# Shaping a nanobody against an archaeal DUF3006 protein

The target was a DUF3006 domain-containing protein from a Nitrososphaerota archaeon. Its binding site combined several strand residues, a small helical patch and a longer helix rich in charged side chains.

Target sequence: MLVKIQEIIADKVKVVELDIDNYGSVIPLRELELRLPEDDSVIKVLSSCEYAAIFTESDTNESGKTIILANSVSLDELNEEKKRAIDRMNKK

Starting nanobody: EVQLVESGGGLVQAGGSLGLSCSASGLVFSITIMGWYRQAPGKQREFVARIYNNGATKYADTVKGRFTISRDNAKNTVYLQMNSLKPEDTAVYYCSSLVPFSGRYWGQGTLVTVSS

Computed backbone of the complex, before any changes:
């Protein structure tokens, strides 16, 4: 999941879920509130970036999602990786 | 095509040191989460270490203080320095890359044998 970080509050983070179209334009999809893990490394990444690629796990007891891994990203790097991912799909 | 190629495995005596490297291609390395996992014979693959693109790291408790993960984004390479090796560290070590949009990729592994 690609996100723009808005705010970190206690054990949660407010984000805007993003998509990138085939022209490299950023499309905001929806606002979400995700739970933070106890892993300090994930919190440090999220505190230091505007955009992140995040991996989440759905909570079986709640309708929310918990962040399990996160990495800071730039839009140019994401556009390049999205092109590579599409190319990999098309070769299959 | 994503490729992860580990190198540096071998036979080492207990208490010794060994450095592993993993070269990545076919991906945008600078936005990946890189890591090392290991699998001993008859056991499940277990987490060893991970490094985020900002340099933040995480280690399994069993290797903390003995192993160091690092990355060189200019060379598309992740490293694992293993010190104070024990026979229990004997395993096939796998490089891992977690890639936005695509998921997790694995190398073919490199064998590390620690003799008592």
């Amino acid at each position: 999941m690609l996100v723009k970080i808005q705010e970190i509050i206690a054990d949660k983070v407010k984000v805007v879920e993003l998509d990138i179209d085939n022209y490299g334009s950023v499309i905001p999809l929806r606002e979400l509130e995700l739970r933070l893990p106890e892993d300090d490394s994930v919190i440090k990444v999220l505190s230091s970036c505007e955009y992140a690629a995040i991996f989440t796990e759905s909570d079986t007891n709640e309708s929310g999602k918990t962040i399990i891994l996160a990495n800071s990203v730039s839009l140019d790097e994401l556009n390049e990786e999205k092109k590579r991912a599409i190319d990999r799909m098309n070769k299959k | 095509e994503v490729q992860l190629v580990e190198s540096g495995g071998g036979l080492v005596q207990a208490g010794g040191s060994l450095g592993l490297s993993c070269s990545a291609s076919g991906l945008v390395f600078s936005i990946t989460i890189m890591g090392w996992y290991r699998q001993a014979p008859g056991k499940q693959r277990e987490f060893v270490a991970r490094i985020y693109n900002n340099g933040a790291t995480k280690y399994a408790d069993t290797v903390k203080g003995r192993f160091t993960i690092s990355r060189d984004n200019a060379k598309n390479t992740v490293y694992l320095q293993m010190n104070s090796l024990k026979p229990e560290d004997t395993a096939v070590y796998y490089c891992s890359s977690l890639v936005p949009f695509s998921g997790r990729y694995w190398g073919q592994g490199t064998l590390v044998t620690v003799s008592s």

Residues are numbered sequentially along each chain, without an antibody numbering scheme. On the target, the strands contributed Phe55, Leu69 and Asn71, the small patch included Ser41 and Val45, and the charged stretch ran from Glu77 to Arg88.

All structures and outcomes here were predicted and scored by computer, and none was confirmed by experiment. Each trial was made from, and compared with, the best design so far, called the working design.

## 1. Tyrosine 52 to proline

Tyr52, in the binder's CDR2, rested against target Val45 and Ala70. With proline there, predicted binding was essentially unchanged, and tyrosine stayed. Pro52 touched target Asn71 instead, while binder Asn53 stopped packing against that residue. The tyrosine ring apparently offered little that could not be replaced.

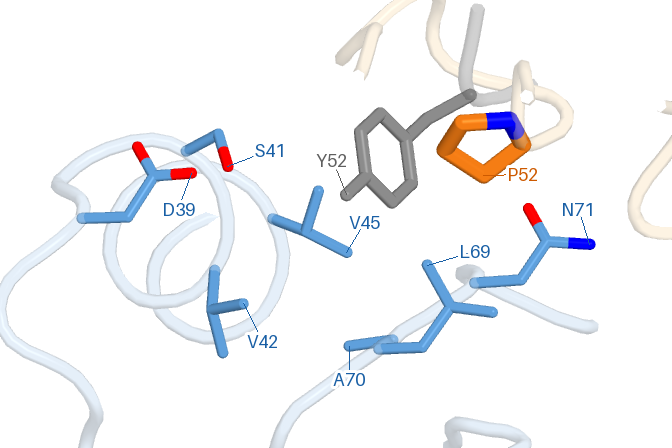
Tyrosine 52 to proline near target Val45, Ala70 and Asn71, with the old side chain gray, the new one orange and target residues blue. The close-ups each come from a single predicted structure, whose polar contacts are dashed; some don't hold up in repeat predictions, and the text doesn't count them.

## 2. Leucine 27 to isoleucine

Leu27 in CDR1 only grazed target Glu81 and Arg84. The replacement was predicted to be harmless but was not adopted. Ile27 brushed the same residues and Arg88, and binder Val28 picked up contact with target Arg84. Position 27 was probably too peripheral for a change in branching to matter.

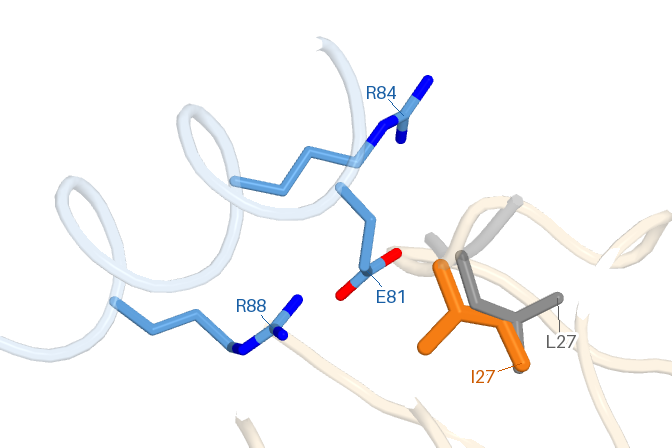
Leucine 27 to isoleucine beside target Glu81, Arg84 and Arg88.

## 3. Asparagine 53 to serine

Asn53 in CDR2 lay against target Asn71, formed a backbone hydrogen bond to it, and also bonded to Ser72. Serine improved predicted binding and entered the working design.

Ser53 kept the backbone-mediated bonds to both residues and added a side-chain bond to Asn71. Nearby, binder Tyr52 gained a hydrogen bond to target Ser41, and binder Asn54 to target Ser48. The shorter polar side chain may have let the whole loop settle more snugly.

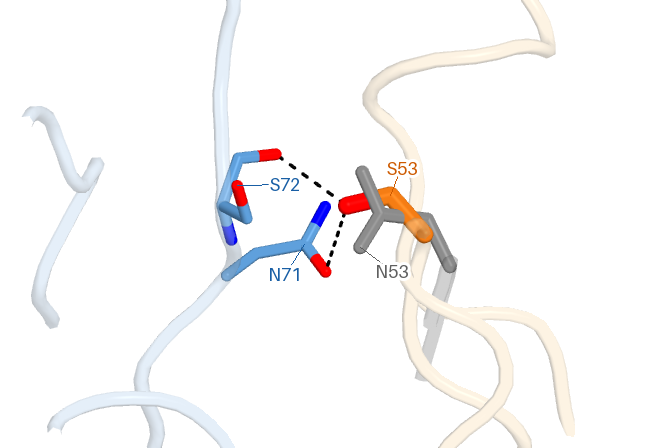
Asparagine 53 to serine beside target Asn71 and Ser72.

## 4. Valine 28 to threonine

Val28 in CDR1 touched target Glu77, Glu80 and Glu81, with a backbone hydrogen bond to Glu81. Threonine scored about the same, so valine remained. Thr28 added hydrogen bonds to target Glu81 and Arg84 but gave up packing on Glu77 and Glu80, plausibly an even trade.

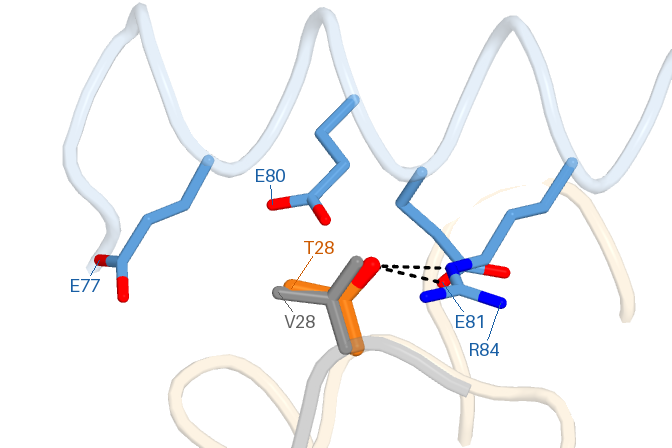
Valine 28 to threonine among target Glu77, Glu80, Glu81 and Arg84.

## 5. Glycine 26 to alanine, isoleucine 33 to leucine, serine 53 to glycine

In CDR1, the Gly26 backbone bonded to target Arg88 and Ile33 touched target Asn71, while Ser53 in CDR2 bonded to Asn71 and Ser72. The combination was inferior by the score and was dropped.

Ala26 kept its bond, Leu33 shifted to target Leu69, and binder Tyr52 lost contact with that leucine. Gly53 retained only the backbone bond to Asn71. Losing the serine hydroxyl was a plausible cause, though it was not tested alone.

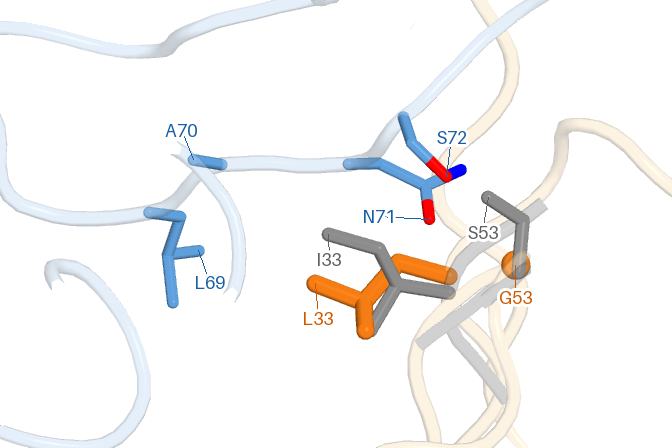
Serine 53 to glycine and isoleucine 33 to leucine near target Leu69, Asn71 and Ser72.

## 6. Valine 28 to histidine, leucine 98 to methionine, phenylalanine 101 to aspartate

Val28 sat on the glutamates of the target's long helix. In CDR3, Leu98 met target Phe55, and Phe101 lay across target Leu78, Glu81 and Lys82. Predicted binding was greatly reduced, and the set was discarded.

The variant could not be placed reliably on the target. Exchanging an aromatic ring for a negative charge near Leu78 and Glu81 seemed the likeliest problem, but the other replacements may have contributed.

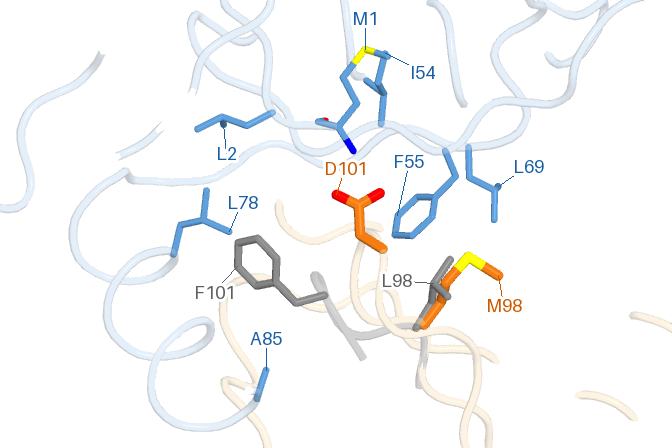
Phenylalanine 101 to aspartate and leucine 98 to methionine, laid onto the earlier design's pose near target Leu2, Phe55 and Leu78.

## 7. Proline 100 to asparagine

Pro100 in CDR3 pressed against target Leu78. This single replacement was predicted to be very harmful, and proline stayed. No dependable binding arrangement emerged. Proline supplies both a nonpolar surface and a constrained backbone, and the more flexible, polar asparagine may have cost the loop both.

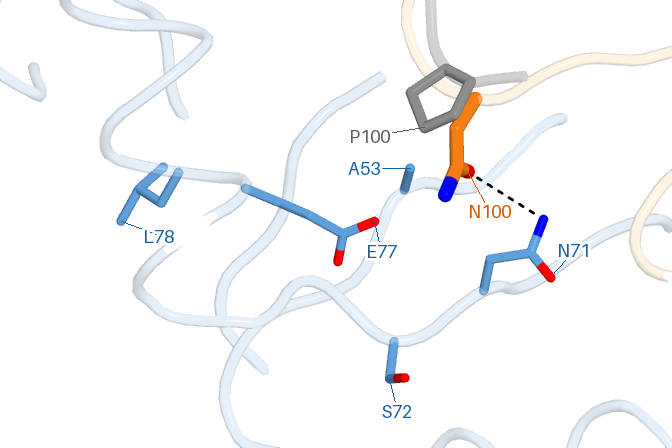
Proline 100 to asparagine with target Asn71, Glu77 and Leu78.

## 8. Serine 102 to threonine

Ser102 in CDR3 hydrogen-bonded to target Arg88. Predicted binding was about unchanged, and serine was retained. Thr102 made the same bond, suggesting that the extra methyl group neither helped nor interfered.

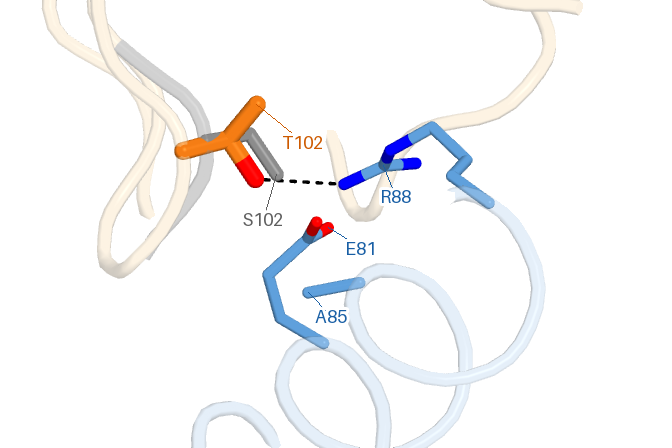
Serine 102 to threonine near target Glu81, Ala85 and Arg88.

## 9. Tyrosine 52 to histidine

By now Tyr52 hydrogen-bonded to target Ser41 and lay against Ser41, Val45, Leu69 and Ala70. Histidine was superior by the score and was carried forward.

His52 kept the Ser41 bond and Val45 contact and added a hydrogen bond to the Ala70 backbone. Binder Arg50 gained a bond to target Ser41 and binder Asn54 reached target Val45, although binder Lys58 lost its salt bridge with target Asp39. A smaller ring with polar nitrogens seemed to suit this partly polar patch.

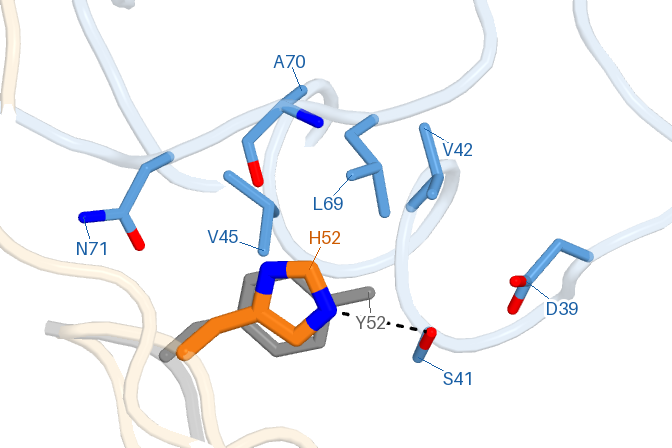
Tyrosine 52 to histidine near target Ser41, Val45 and Ala70.

## 10. Valine 28 to threonine, valine 99 to isoleucine, arginine 104 to glutamine

Val28 touched target Glu77, Glu80 and Glu81. In CDR3, Val99 also met Glu81, while Arg104 scarcely reached target Leu69. Together the replacements reduced predicted binding and were not kept.

Thr28 bonded to target Glu81 and Arg84, Ile99 stayed on Glu81, and Gln104 had no consistent partner. These contacts did not explain the loss.

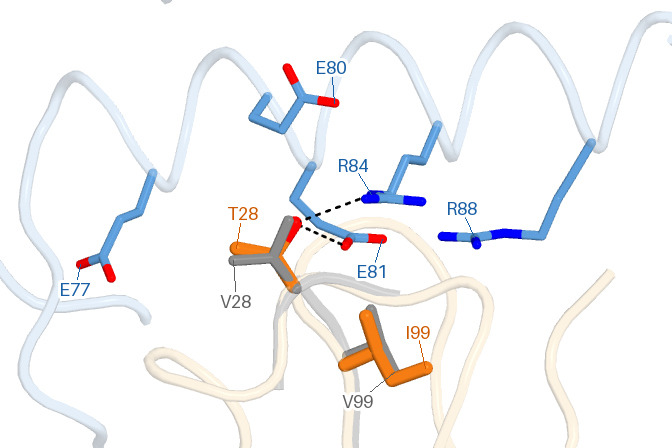
Valine 28 to threonine and valine 99 to isoleucine near target Glu77, Glu81 and Arg84.

## 11. Histidine 52 to phenylalanine

His52 bonded to target Ser41 and the Ala70 backbone and touched Val45. Phenylalanine was predicted to be harmful, so histidine remained.

Phe52 packed more broadly, over target Ser41, Val45, Leu69 and Ala70, but formed no hydrogen bonds. The contacts that binder Arg50 and Asn54 had gained in trial 9 disappeared, while the Lys58 salt bridge returned. Well-placed polar atoms apparently mattered more here than nonpolar coverage.

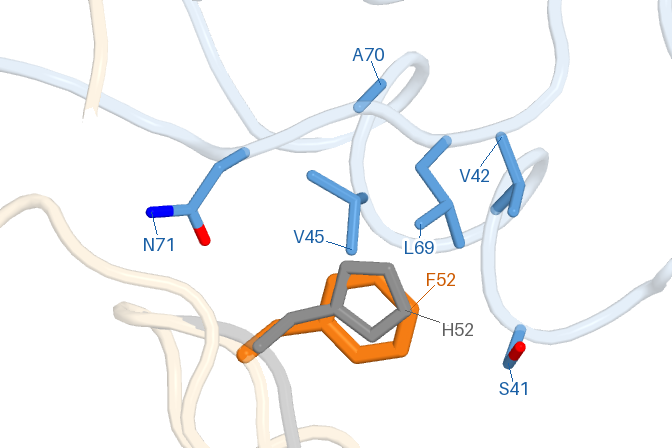
Histidine 52 to phenylalanine near target Ser41, Val45, Leu69 and Ala70.

## 12. Leucine 27 to serine, isoleucine 31 to aspartate, arginine 50 to lysine

Leu27 lay at the interface's edge, whereas Ile31 in CDR1 nestled among target Val73, Glu77, Leu78 and Glu81, its backbone bonded to Asn71. Arg50 in CDR2 formed a salt bridge with target Asp39 and contacted Ser41 and Leu69. The variant was far inferior by the score and was rejected.

Its placement was too uncertain to read contacts from. Aspartate in a nonpolar pocket lined with glutamates was the strongest suspect, though not an isolated one.

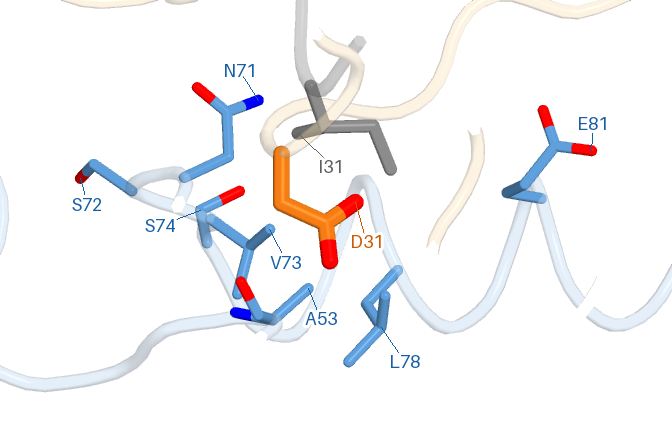
Isoleucine 31 to aspartate, laid onto the earlier design's pose near target Val73, Leu78 and Glu81.

## 13. Leucine 98 to arginine

Leu98 rested on target Phe55. Arginine reduced predicted binding, and leucine stayed. Arg98 still reached Phe55 and added target Leu69, and binder Val28 gained target Arg84. Despite the wider contact, shielding a charge from water between nonpolar residues was probably costly.

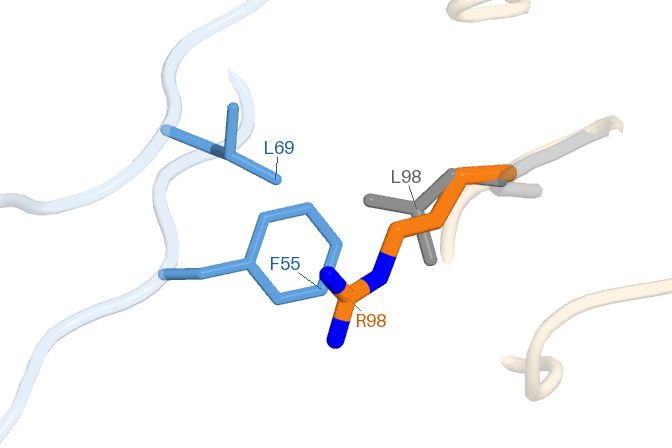
Leucine 98 to arginine beside target Phe55 and Leu69.

## 14. Serine 30 to asparagine, isoleucine 33 to leucine, valine 99 to isoleucine

Ser30 in CDR1 hydrogen-bonded to target Glu77, Ile33 touched target Asn71, and Val99 touched target Glu81. The set was predicted to be helpful, and all three joined the working design.

Each new residue kept its predecessor's partner. Asn30 also packed against Glu77, and binder Pro100 reached Glu81. A closer fit along the helix may explain the gain, but no single replacement could be credited. Leu33 and Ile99 had each appeared earlier in an inferior combination.

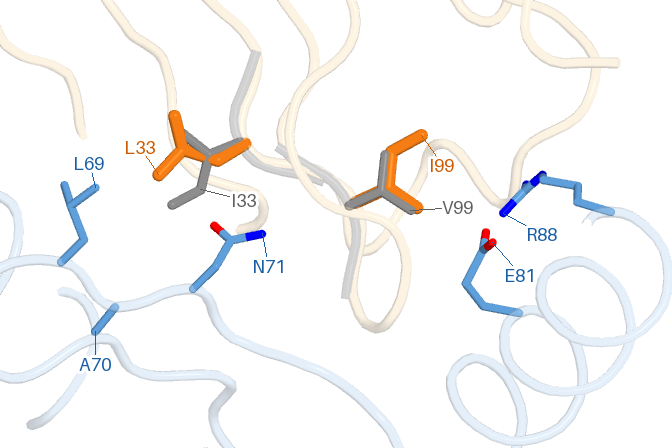
Isoleucine 33 to leucine and valine 99 to isoleucine near target Leu69, Asn71 and Glu81.

## 15. Valine 28 to threonine

In the updated working design, Val28 still touched target Glu77, Glu80 and Glu81. Predicted binding was again essentially unchanged, and valine stayed. Thr28 bonded to target Glu81 and Arg84, perhaps offsetting the loss of its own Glu80 contact and of binder Pro100's contact with Glu81.

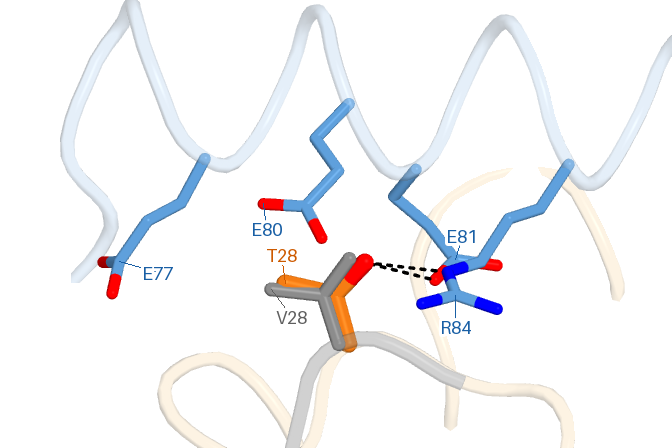
Valine 28 to threonine beside target Glu77, Glu80, Glu81 and Arg84.

## 16. Valine 28 to threonine, threonine 32 to serine, leucine 98 to isoleucine

Val28 lay on the same glutamates, the backbone of Thr32 in CDR1 bonded to target Asn71, and Leu98 met target Phe55. Predicted binding improved, and all three were carried forward.

Thr28 bonded to target Glu81 and Arg84, Ser32 and Ile98 preserved the old contacts, and binder Pro100 again left Glu81. Since Thr28 alone had been neutral, the gain presumably required one or both of the other replacements. The contacts did not reveal why.

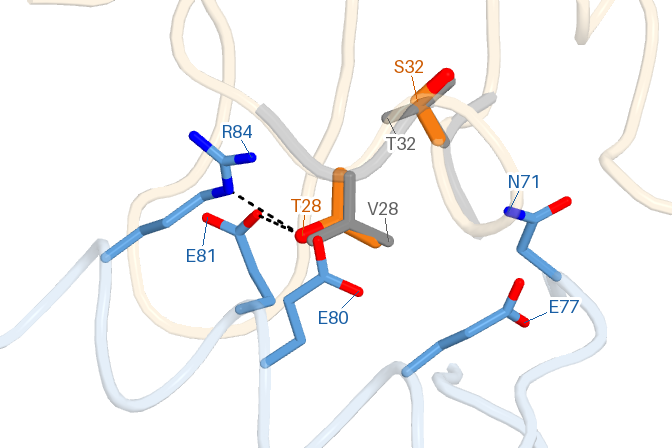
Valine 28 to threonine and threonine 32 to serine near target Asn71, Glu81 and Arg84.

## 17. Arginine 104 to glutamine

Arg104 had no persistent contact with the target at this stage. Glutamine was predicted to be harmless but was not adopted. It found no partner either, consistent with a position outside the interface.

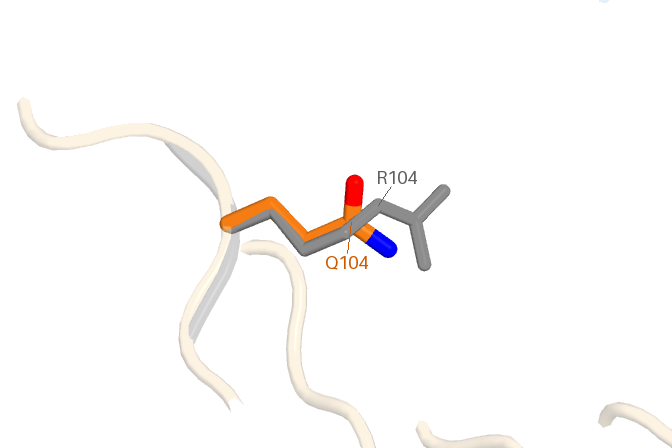
Arginine 104 to glutamine, with no target residue close enough to draw.

## 18. Glycine 26 to leucine, threonine 28 to asparagine, serine 32 to threonine

The backbones of Gly26 and Ser32 bonded to target Arg88 and Asn71, respectively, and Thr28 bonded to target Glu81 and Arg84. Predicted binding was sharply reduced, and the working design stood.

No trustworthy complex was obtained. Thr32 had been tolerated earlier, so suspicion fell on the bulk of Leu26 or the altered shape of Asn28.

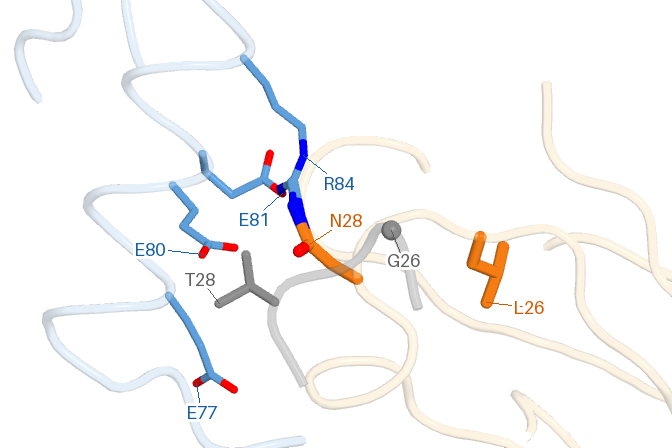
Threonine 28 to asparagine and glycine 26 to leucine near target Glu77, Glu81 and Arg84.

## 19. Glycine 26 to serine, arginine 50 to glutamine, phenylalanine 101 to tryptophan

Gly26 bonded to target Arg88, Arg50 engaged target Asp39, Ser41 and Leu69, and Phe101 fitted among target Leu2, Leu78, Glu81 and Lys82. The combination was predicted to be very harmful and was discarded.

The binder's position was left uncertain. Glutamine cannot form the Asp39 salt bridge, tryptophan may have been too large, and serine may have strained CDR1, but these effects could not be separated.

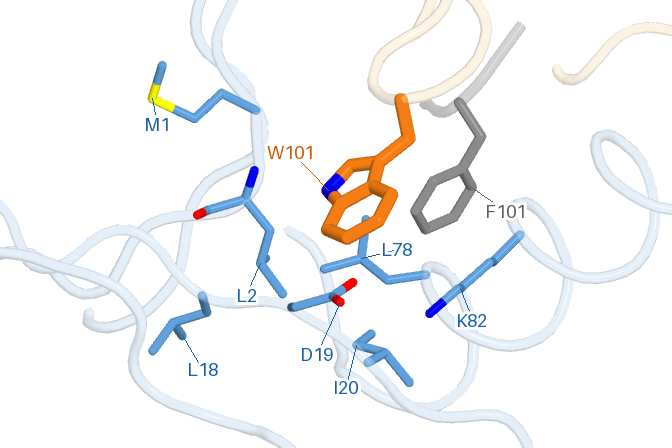
Phenylalanine 101 to tryptophan near target Leu2, Leu78 and Lys82.

## The final design

The best design came from trial 16 and carried Thr28, Asn30, Ser32, Leu33, His52, Ser53, Ile98 and Ile99. It was far superior to the start by the score, and its interface was predicted with confidence.

Final nanobody: EVQLVESGGGLVQAGGSLGLSCSASGLTFNISLMGWYRQAPGKQREFVARIHSNGATKYADTVKGRFTISRDNAKNTVYLQMNSLKPEDTAVYYCSSIIPFSGRYWGQGTLVTVSS

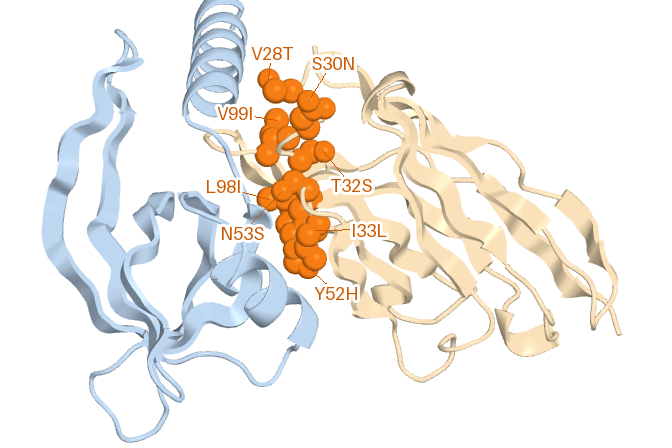
The final complex, with the target pale blue, the binder pale orange and side chains that differ from the start as orange spheres.

## What this target wants from a binder

The predictions favored a nonpolar core, with binder Ile31, Pro100 and Phe101 around target Leu78, and leucine or isoleucine at position 98 against target Phe55. Single replacements supported this at positions 98 and 100, while the evidence for 31 and 101 came from contacts and combined replacements.

In CDR2 they favored compact hydrogen-bonding side chains: His52 for target Ser41 and the Ala70 backbone, and Ser53 for target Asn71 and Ser72. Each improved predicted binding on its own. Beside them, binder Arg50 paired with target Asp39. Along the charged helix, the best design used the Gly26 backbone and the small polar Thr28, Asn30 and Ser102. Binder positions 27, 102 and 104 tolerated the single replacements tried.

The predictions argued against charge in the nonpolar core, losing Pro100, and exchanging His52 for phenylalanine. Less certainly, they argued against replacing Gly26 or Arg50, which were changed only in combinations that scored worse.